# A helical minibinder against LolA

The starting design is a 64-residue helical minibinder with no well-defined predicted position on its target, the outer membrane lipoprotein carrier protein LolA from Candidatus Pelagibacterales. All structures and binding effects here are computed predictions, not experimental measurements.

Target sequence: MKKLLIFFIMILTTTQVSASIKIKIIENLKSIKNINFNFEQNIKGEIENGNCIIEYPKKIYCKYNLANKKILVSDGSSLVVKTTSSYYLYPLDKTPLNLILDKNFLIKKIENLNERIIDNKFINFKFTENDNEINLFFDKKSYNLIGWQTKDIYQNLSITYLSSIKKNYQFNKKLFNIPQRN

Starting binder: DMTPDEILEDLLSKMEKKGKKNRKSRIALVYAVDKFDKESDTSEEAYERALRFLKEKGYLSEDD

This is the structural model for those sequences.
Amino acid sequence: MKKLLIFFIMILTTTQVSASIKIKIIENLKSIKNINFNFEQNIKGEIENGNCIIEYPKKIYCKYNLANKKILVSDGSSLVVKTTSSYYLYPLDKTPLNLILDKNFLIKKIENLNERIIDNKFINFKFTENDNEINLFFDKKSYNLIGWQTKDIYQNLSITYLSSIKKNYQFNKKLFNIPQRN
Amino acid sequence: DMTPDEILEDLLSKMEKKGKKNRKSRIALVYAVDKFDKESDTSEEAYERALRFLKEKGYLSEDD
């Protein structure tokens, strides 16, 4: 009788522990209004790096460490990639970045997904939305977003790694204004 | 037949032996294993495609 009761209690307690990691990731995401981070991005073996500021939802400014002064900017509707010699304008909602920059969408997706623990260091969530394949990676210790993978608009795999994350700092919001053509 | 998790574990081990297991290579491998498991008819094909992906990306040497 007493041994059966102890065994039953132990089963109930183990199920509650499994849910805490996903909840902490969601709580961390909910607390973020903006993030500043360094990135490295690998597209078809070409590596680029720089710094980005994201303001949720759907606003981003990235400055690349490139001689051509490459920047990427979205005001929430348009996405511009500009260099000293080029200017490309896209509807944001036609790019995978539209989903990455939508914090509430990501939270809703994560709520309905099972996490995958990678090498006891990372938490992975995978989904497909509007033919975009998306992988999100979170640090198991800090619960911060540390990477994502998307196919770009040309079906090329894009892998983005985040570092030096700073959350909820003040910054110049004019950075999100769509830059003028060259 | 290897499961996707067994393929992931084996390739993680190979990257570790080459000193290539780090934050970036772990993230790249998860995508490769899942993609090629979905796209391949057999686990052997999925493994070979994932291994080729890692070599092409520089996470393993071409001589492996």
């Amino acid at each position: 009788m007493k041994k059966l009761l102890i065994f039953f209690i132990m089963i109930l307690t183990t199920t509650q522990v499994s849910a805490s990691i996903k909840i902490k990731i969601i709580e961390n995401l909910k607390s973020i209004k903006n993030i500043n981070f360094n990135f490295e991005q690998n597209i078809k073996g070409e590596i680029e790096n720089g710094n980005c500021i994201i303001e949720y939802p759907k606003k981003i400014y990235c400055k690349y460490n490139l001689a051509n002064k490459k920047i990427l900017v979205s005001d929430g509707s348009s996405l511009v990639v500009k260099t000293t010699s080029s200017y490309y304008l896209y509807p944001l909602d036609k790019t995978p970045l539209n989903l990455i920059l939508d914090k509430n969408f990501l939270i809703k997706k994560i709520e309905n997904l099972n996490e995958r623990i990678i090498d006891n260091k990372f938490i992975n969530f995978k989904f497909t939305e509007n033919d975009n394949e998306i992988n999100l990676f979170f640090d198991k210790k800090s619960y911060n977003l540390i990477g994502w993978q998307t196919k770009d608009i040309y079906q090329n795999l894009s892998i983005t790694y985040l570092s030096s994350i700073k959350k909820n700092y003040q910054f110049n919001k004019k950075l999100f204004n769509i830059p003028q053509r060259n | 037949d290897m499961t996707p998790d067994e393929i992931l574990e084996d390739l993680l081990s190979k990257m570790e032996k080459k000193g290539k297991k780090n934050r970036k290579s772990r993230i790249a491998l998860v995508y490769a294993v899942d993609k090629f498991d979905k796209e391949s008819d057999t686990s052997e094909e999925a493994y070979e495609r994932a291994l080729r992906f890692l070599k092409e990306k520089g996470y393993l040497s071409e001589d492996d």

Each step makes one or two swaps in the current lead, the best design so far, and is judged against it.

## The middle of helix 2

Step 1. Introducing I27L+A28G into the binder leaves its predicted affinity about the same. Leucine rearranges the carbons of Ile27 without adding bulk, and glycine removes the methyl group of Ala28. Neither version settles on the target, and the starting design remains the current lead.

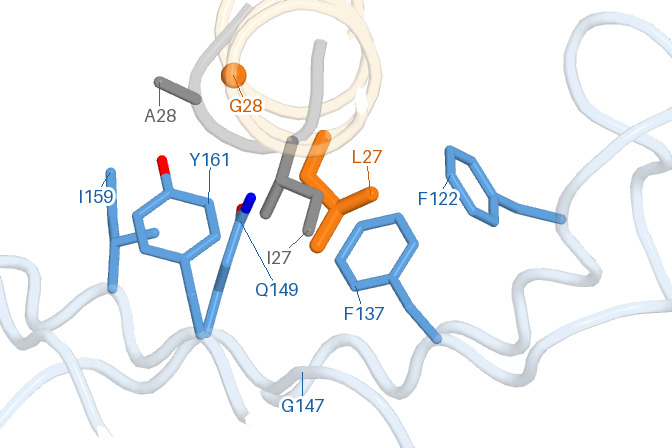
I27L+A28G, with old side chains in gray, new ones in orange, and target residues including Phe122, Phe137 and Tyr161 in blue. Here and below, any dashes link polar atoms that lie close in one sampled model; the description keeps to bonds found in a majority of the models.

Step 2. With K24Y, the modelled complex is about as stable as before. An aromatic ring replaces a flexible, positively charged side chain on helix 2, but the binder's placement stays uncertain. The swap is not kept.

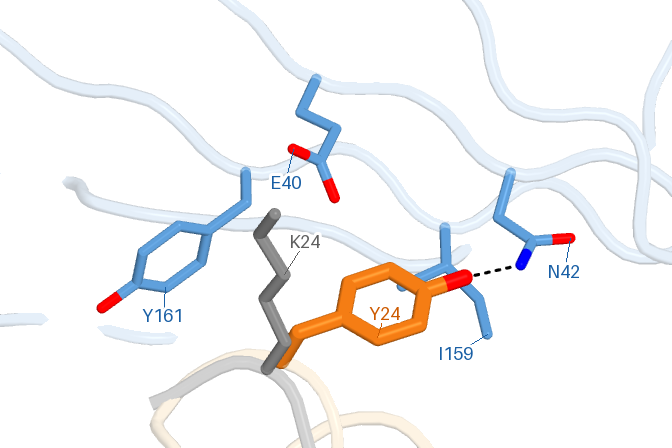
K24Y beside target Glu40, Asn42, Ile159 and Tyr161.

Step 3. The predicted affinity of the V30L variant, set against the current lead, comes out behind. Leucine is longer than valine and generally suits a helix better, so helix preference is an unlikely cause. There are no reliable contacts to explain the loss, and Val30 stays.

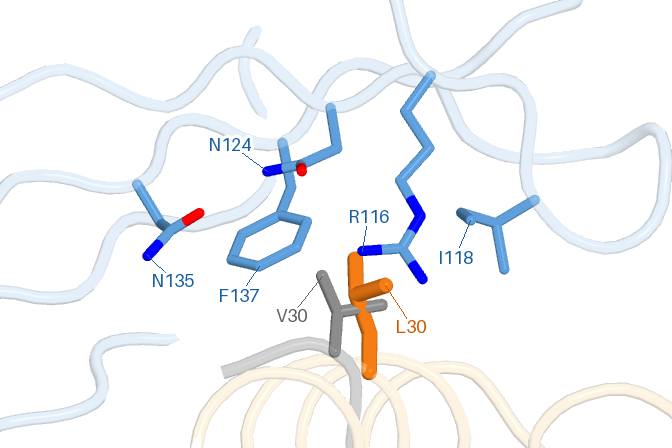
V30L with target Ile118, Asn124 and Phe137.

Step 4. For the V30Y variant, the computed affinity declines. The binder again lacks a defined position. Since both leucine and tyrosine do worse than valine, position 30 may have little room for a larger side chain.

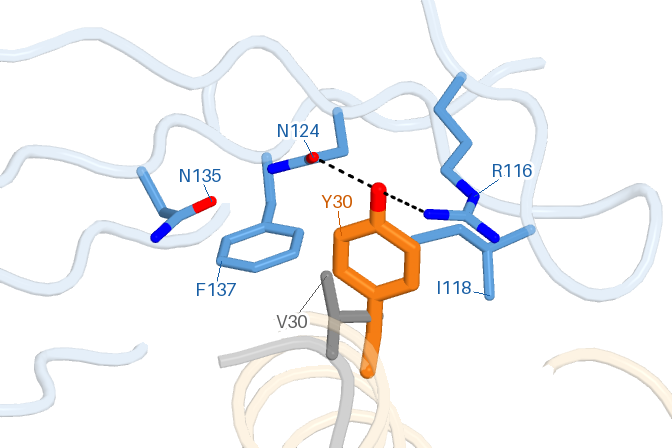
V30Y with target Arg116, Ile118, Asn135 and Phe137.

Step 5. Variant K24A+Y31F shows a loss in predicted affinity. The binder gives up the charge of Lys24 and the hydroxyl of Tyr31, both potential polar partners for the target. With no dependable placement, the contacts cannot say which matters, and the pair is dropped.

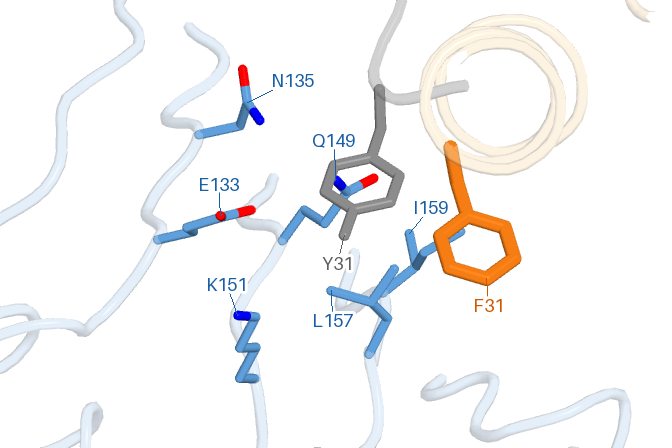
Y31F near target Gln149, Leu157 and Ile159.

Step 6. Introducing R23W+V30N lowers the expected affinity. A bulky indole replaces the charge at position 23, while position 30 receives a polar amide that is a poor helix former. Either could be costly, but the binder remains unplaced and the effects cannot be separated.

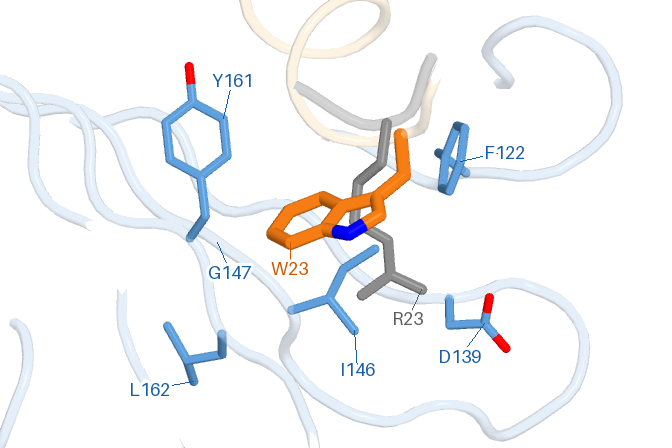
R23W near target Phe122, Ile146, Tyr161 and Leu162.

Step 7. Owing to I27F, the modelled complex strengthens. The binder now takes a defined position, with helix 2 lying against the target's β-strands. Its Phe27 rests on target Phe122, Phe137, Gly147 and Tyr161, and its backbone hydrogen-bonds to target Gln149. A broad, flat ring probably fills this aromatic patch in a way that isoleucine, or the leucine tried in step 1, cannot. This variant becomes the current lead.

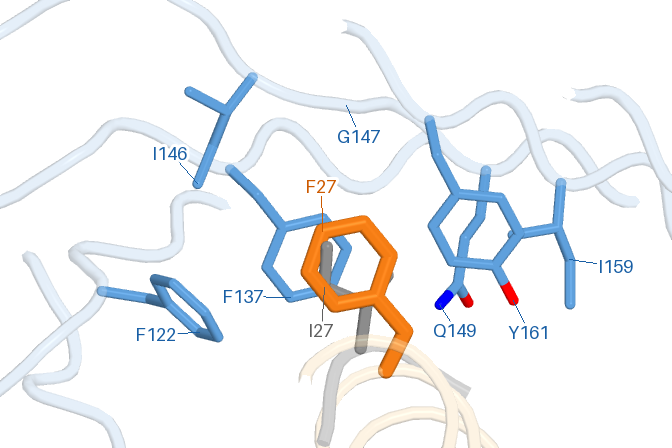
I27F among target Phe122, Phe137, Gly147, Gln149 and Tyr161.

## Helix 2 and its charged positions

Step 8. The predicted affinity of the R23E+F27S variant comes out far behind the current lead. Before the swaps, binder Arg23 lies against target Phe122 and Tyr161 and hydrogen-bonds to the backbone of target Leu162, while Phe27 occupies the aromatic patch. Afterwards the binder has no clear placement. Serine removes the ring, and glutamate reverses the charge and cannot donate that hydrogen bond, so both may contribute.

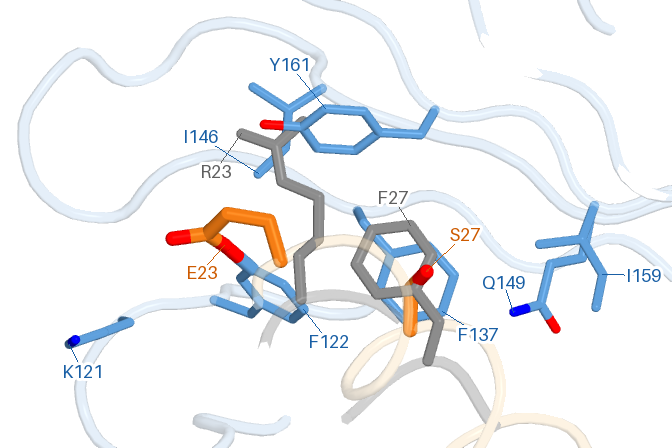
R23E+F27S with target Lys121, Phe122, Phe137 and Tyr161.

Step 9. For the D34Q variant, the modelled affinity declines. Binder Asp34 forms salt bridges with target Arg116 and Lys126, which neutral glutamine cannot do, and the variant loses its defined position. The charge pairs appear to help hold this end of helix 2 in place. Asp34 stays.

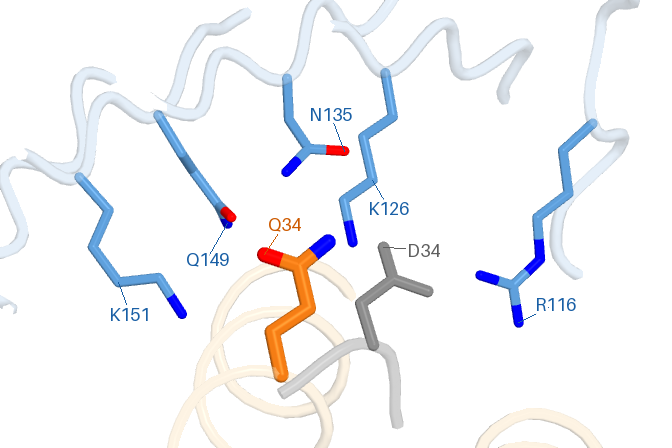
D34Q facing target Arg116, Lys126 and Asn135.

Step 10. Variant R26V shows a large gain in predicted affinity. Binder Arg26 contacts target Ile118, Asp119 and Phe122, with a salt bridge to Asp119, whereas Val26 keeps only the Phe122 contact. The contacts alone do not explain the gain. One possibility is that a compact hydrophobic group sits against the ring more cheaply than arginine, which must give up both water and flexibility. R26V is carried forward.

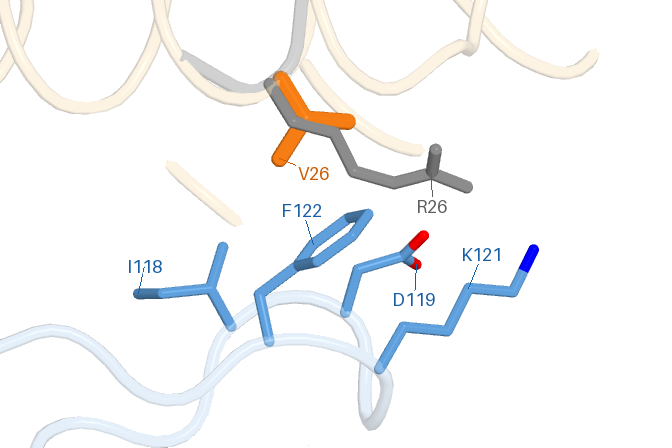
R26V beside target Ile118, Asp119, Lys121 and Phe122.

Step 11. Introducing D34E sharply decreases the computed affinity. Binder Glu34 retains the salt bridges to target Arg116 and Lys126 and also leans on Lys126, so no lost contact accounts for the drop. The extra methylene may force a strained geometry. Together with step 9, this suggests that both charge and length matter here, and aspartate is retained.

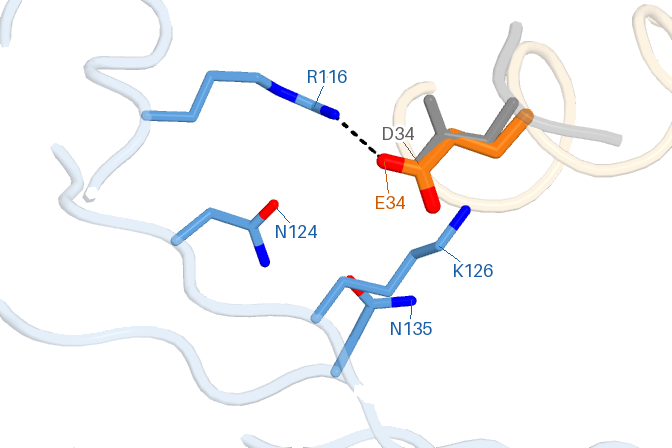
D34E facing target Arg116, Asn124 and Lys126.

## Helix 2 along the target's strands

Step 12. Owing to F27M, the complex is predicted to weaken. Binder Met27 still reaches target Phe137, Ile146 and Tyr161 and keeps the backbone hydrogen bond to Gln149, but it touches Gly147 in place of Phe122. Elsewhere, binder Arg23 gains contact with target Ile146, and binder Tyr59 hydrogen-bonds to target Tyr161. These additions apparently do not make up for trading a rigid ring for a flexible chain, and Phe27 stays.

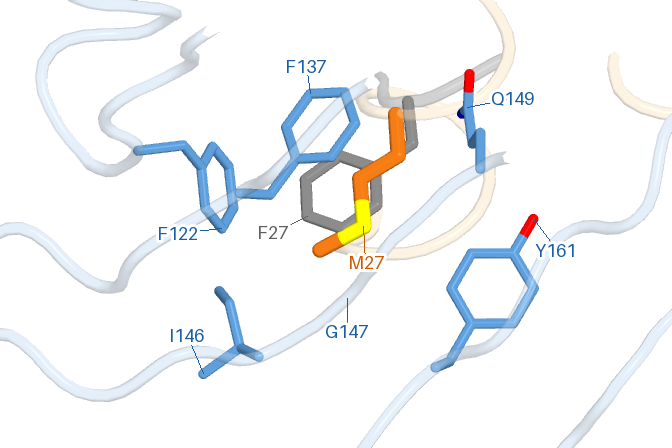
F27M among target Phe122, Phe137, Ile146 and Tyr161.

Step 13. The expected affinity of the K24A variant falls behind that of the current lead. Alanine preserves the contact with target Tyr161 but loses the salt bridge from binder Lys24 to target Glu40. That missing charge pair is the likely cost, and the swap is dropped.

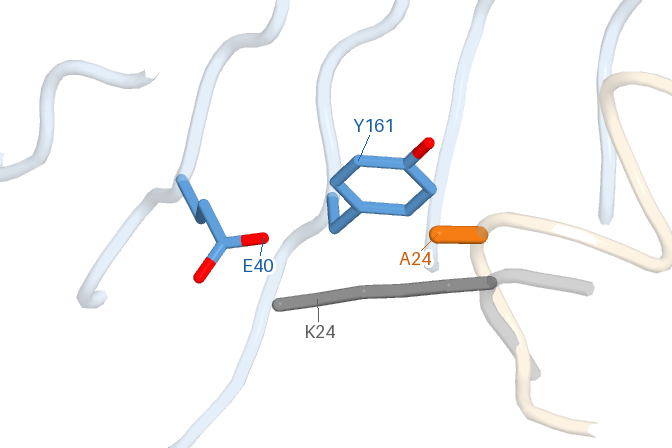
K24A with target Glu40 and Tyr161.

Step 14. For the Y31I variant, the predicted affinity improves. Binder Tyr31 lies against target Leu157, while Ile31 instead meets Phe137, Gln149 and Ile159. The shorter, branched side chain seems to extend the hydrophobic cluster around binder Phe27. Nearby hydrogen bonds also shift: the backbone of binder Lys24 gains one to target Tyr161, while those from binder Arg23 to the target's Ile146 backbone and from the Phe27 backbone to target Gln149 disappear. This variant becomes the current lead.

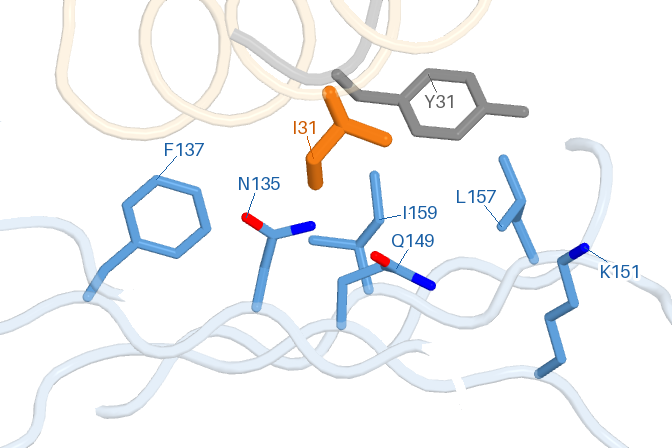
Y31I with target Phe137, Gln149, Leu157 and Ile159.

Step 15. Variant K24L+K38N shows a loss in computed affinity. Binder Leu24 moves onto target Asn42 and Ile159, giving up lysine's links to Glu40 and Tyr161. Binder Arg23 exchanges its hydrogen bond to target Leu162 for packing and a hydrogen bond with Tyr161, and binder Lys21 approaches the like charge of target Lys121. Position 38 has no lasting contact either way, so the lost Glu40 salt bridge is a plausible cause, as in step 13. Neither swap is kept.

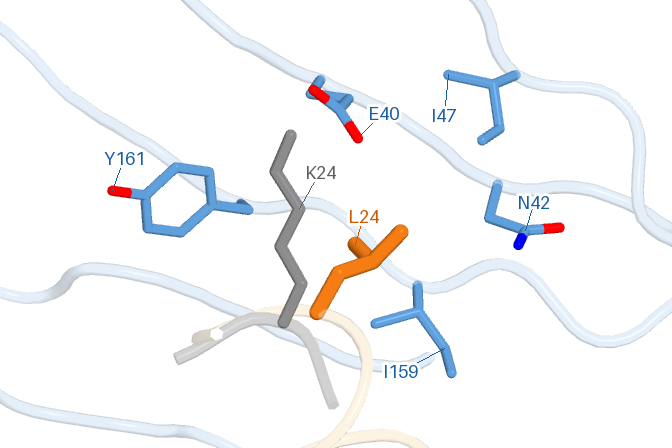
K24L near target Glu40, Asn42, Ile159 and Tyr161.

Step 16. Introducing I31V+K38R leaves the modelled affinity essentially unchanged. Binder Val31 meets target Phe137, Gln149 and Ile159 just as isoleucine does, and Arg38 forms a salt bridge with target Glu133 that Lys38 lacks. The swaps may each be neutral or may offset one another. The current lead keeps Ile31 and Lys38.

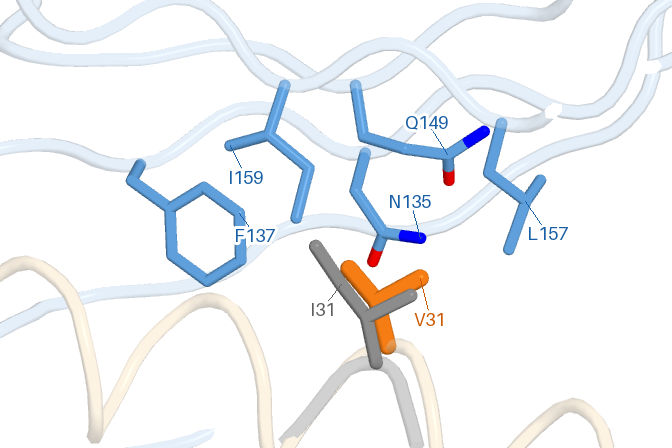
I31V with target Phe137, Gln149 and Ile159.

## Helix 1 and the interface rim

Step 17. With L8I, the predicted strength of the complex holds steady. On helix 1, binder Leu8 only grazes target Ile118, and Ile8 similarly brushes Arg116. Binder Leu12 gains contact with target Asp119, with no evident benefit. Position 8 seems too peripheral for this change of shape to matter, and the swap is not kept.

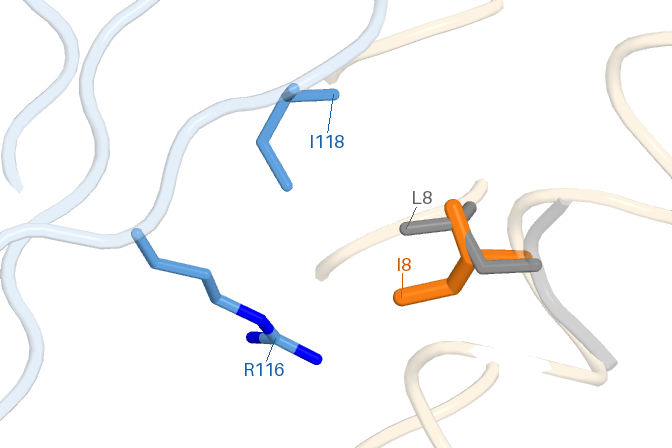
L8I near target Arg116 and Ile118.

Step 18. The predicted affinity of the L12I+A28E variant comes out ahead of the current lead. Binder Ile12 sits against target Asp119, which Leu12 only skims. Binder Glu28, like alanine, makes glancing contact with target Ile159 and Tyr161, and now also with Asn42. Binder Arg23 regains its hydrogen bond to the target's Ile146 backbone, although Lys24 loses its backbone bond to target Tyr161 and Lys21 nears target Lys121. A better fit at the rim may be responsible, but neither swap is tested alone. Both are kept.

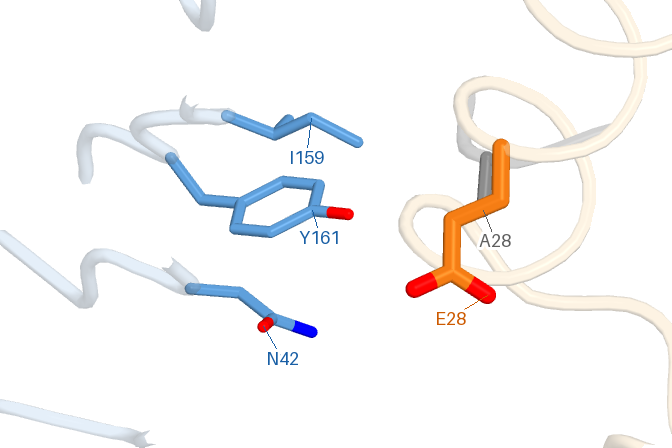
A28E near target Asn42, Ile159 and Tyr161.

## The whole interface

The best design comes from step 18. It carries L12I+R26V+I27F+A28E+Y31I, has a confidently modelled interface, and is predicted to bind far better than the start.

Final binder: DMTPDEILEDLISKMEKKGKKNRKSVFELVIAVDKFDKESDTSEEAYERALRFLKEKGYLSEDD

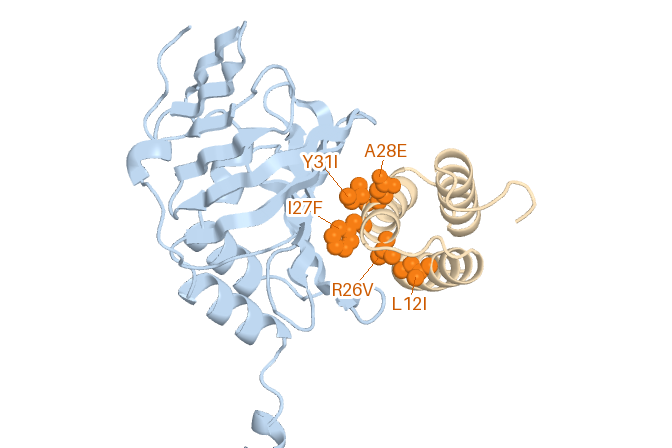
The final complex, with the target in pale blue, the binder in pale orange, and side chains that differ from the start as orange spheres.

The predictions favor a helix that lays a hydrophobic face across LolA's strands. At its center is an aromatic ring, binder Phe27, against target Phe122, Phe137, Ile146 and Tyr161. Compact, branched binder residues surround it: Val26 on target Phe122, Val30 on Ile118 and Phe137, and Ile31 on Phe137, Gln149 and Ile159.

Around this face, the predictions favor matched charges: a short acid at binder position 34 for target Arg116 and Lys126, and a lysine at 24 for target Glu40. Binder Arg23 hydrogen-bonds to the target backbone, and binder Asp5 and Lys21 pair with target Arg116 and Asp119 respectively, though none of these three is tested alone.

The swaps to avoid, by these predictions, are those that remove the ring at 27, neutralize or lengthen Asp34, or take the charge from Lys24 once the helix is seated. Arginine at 26 and tyrosine at 31 also do worse than their compact replacements. Larger residues at 30 look unfavorable too, though they are tried only before the binder has a defined position.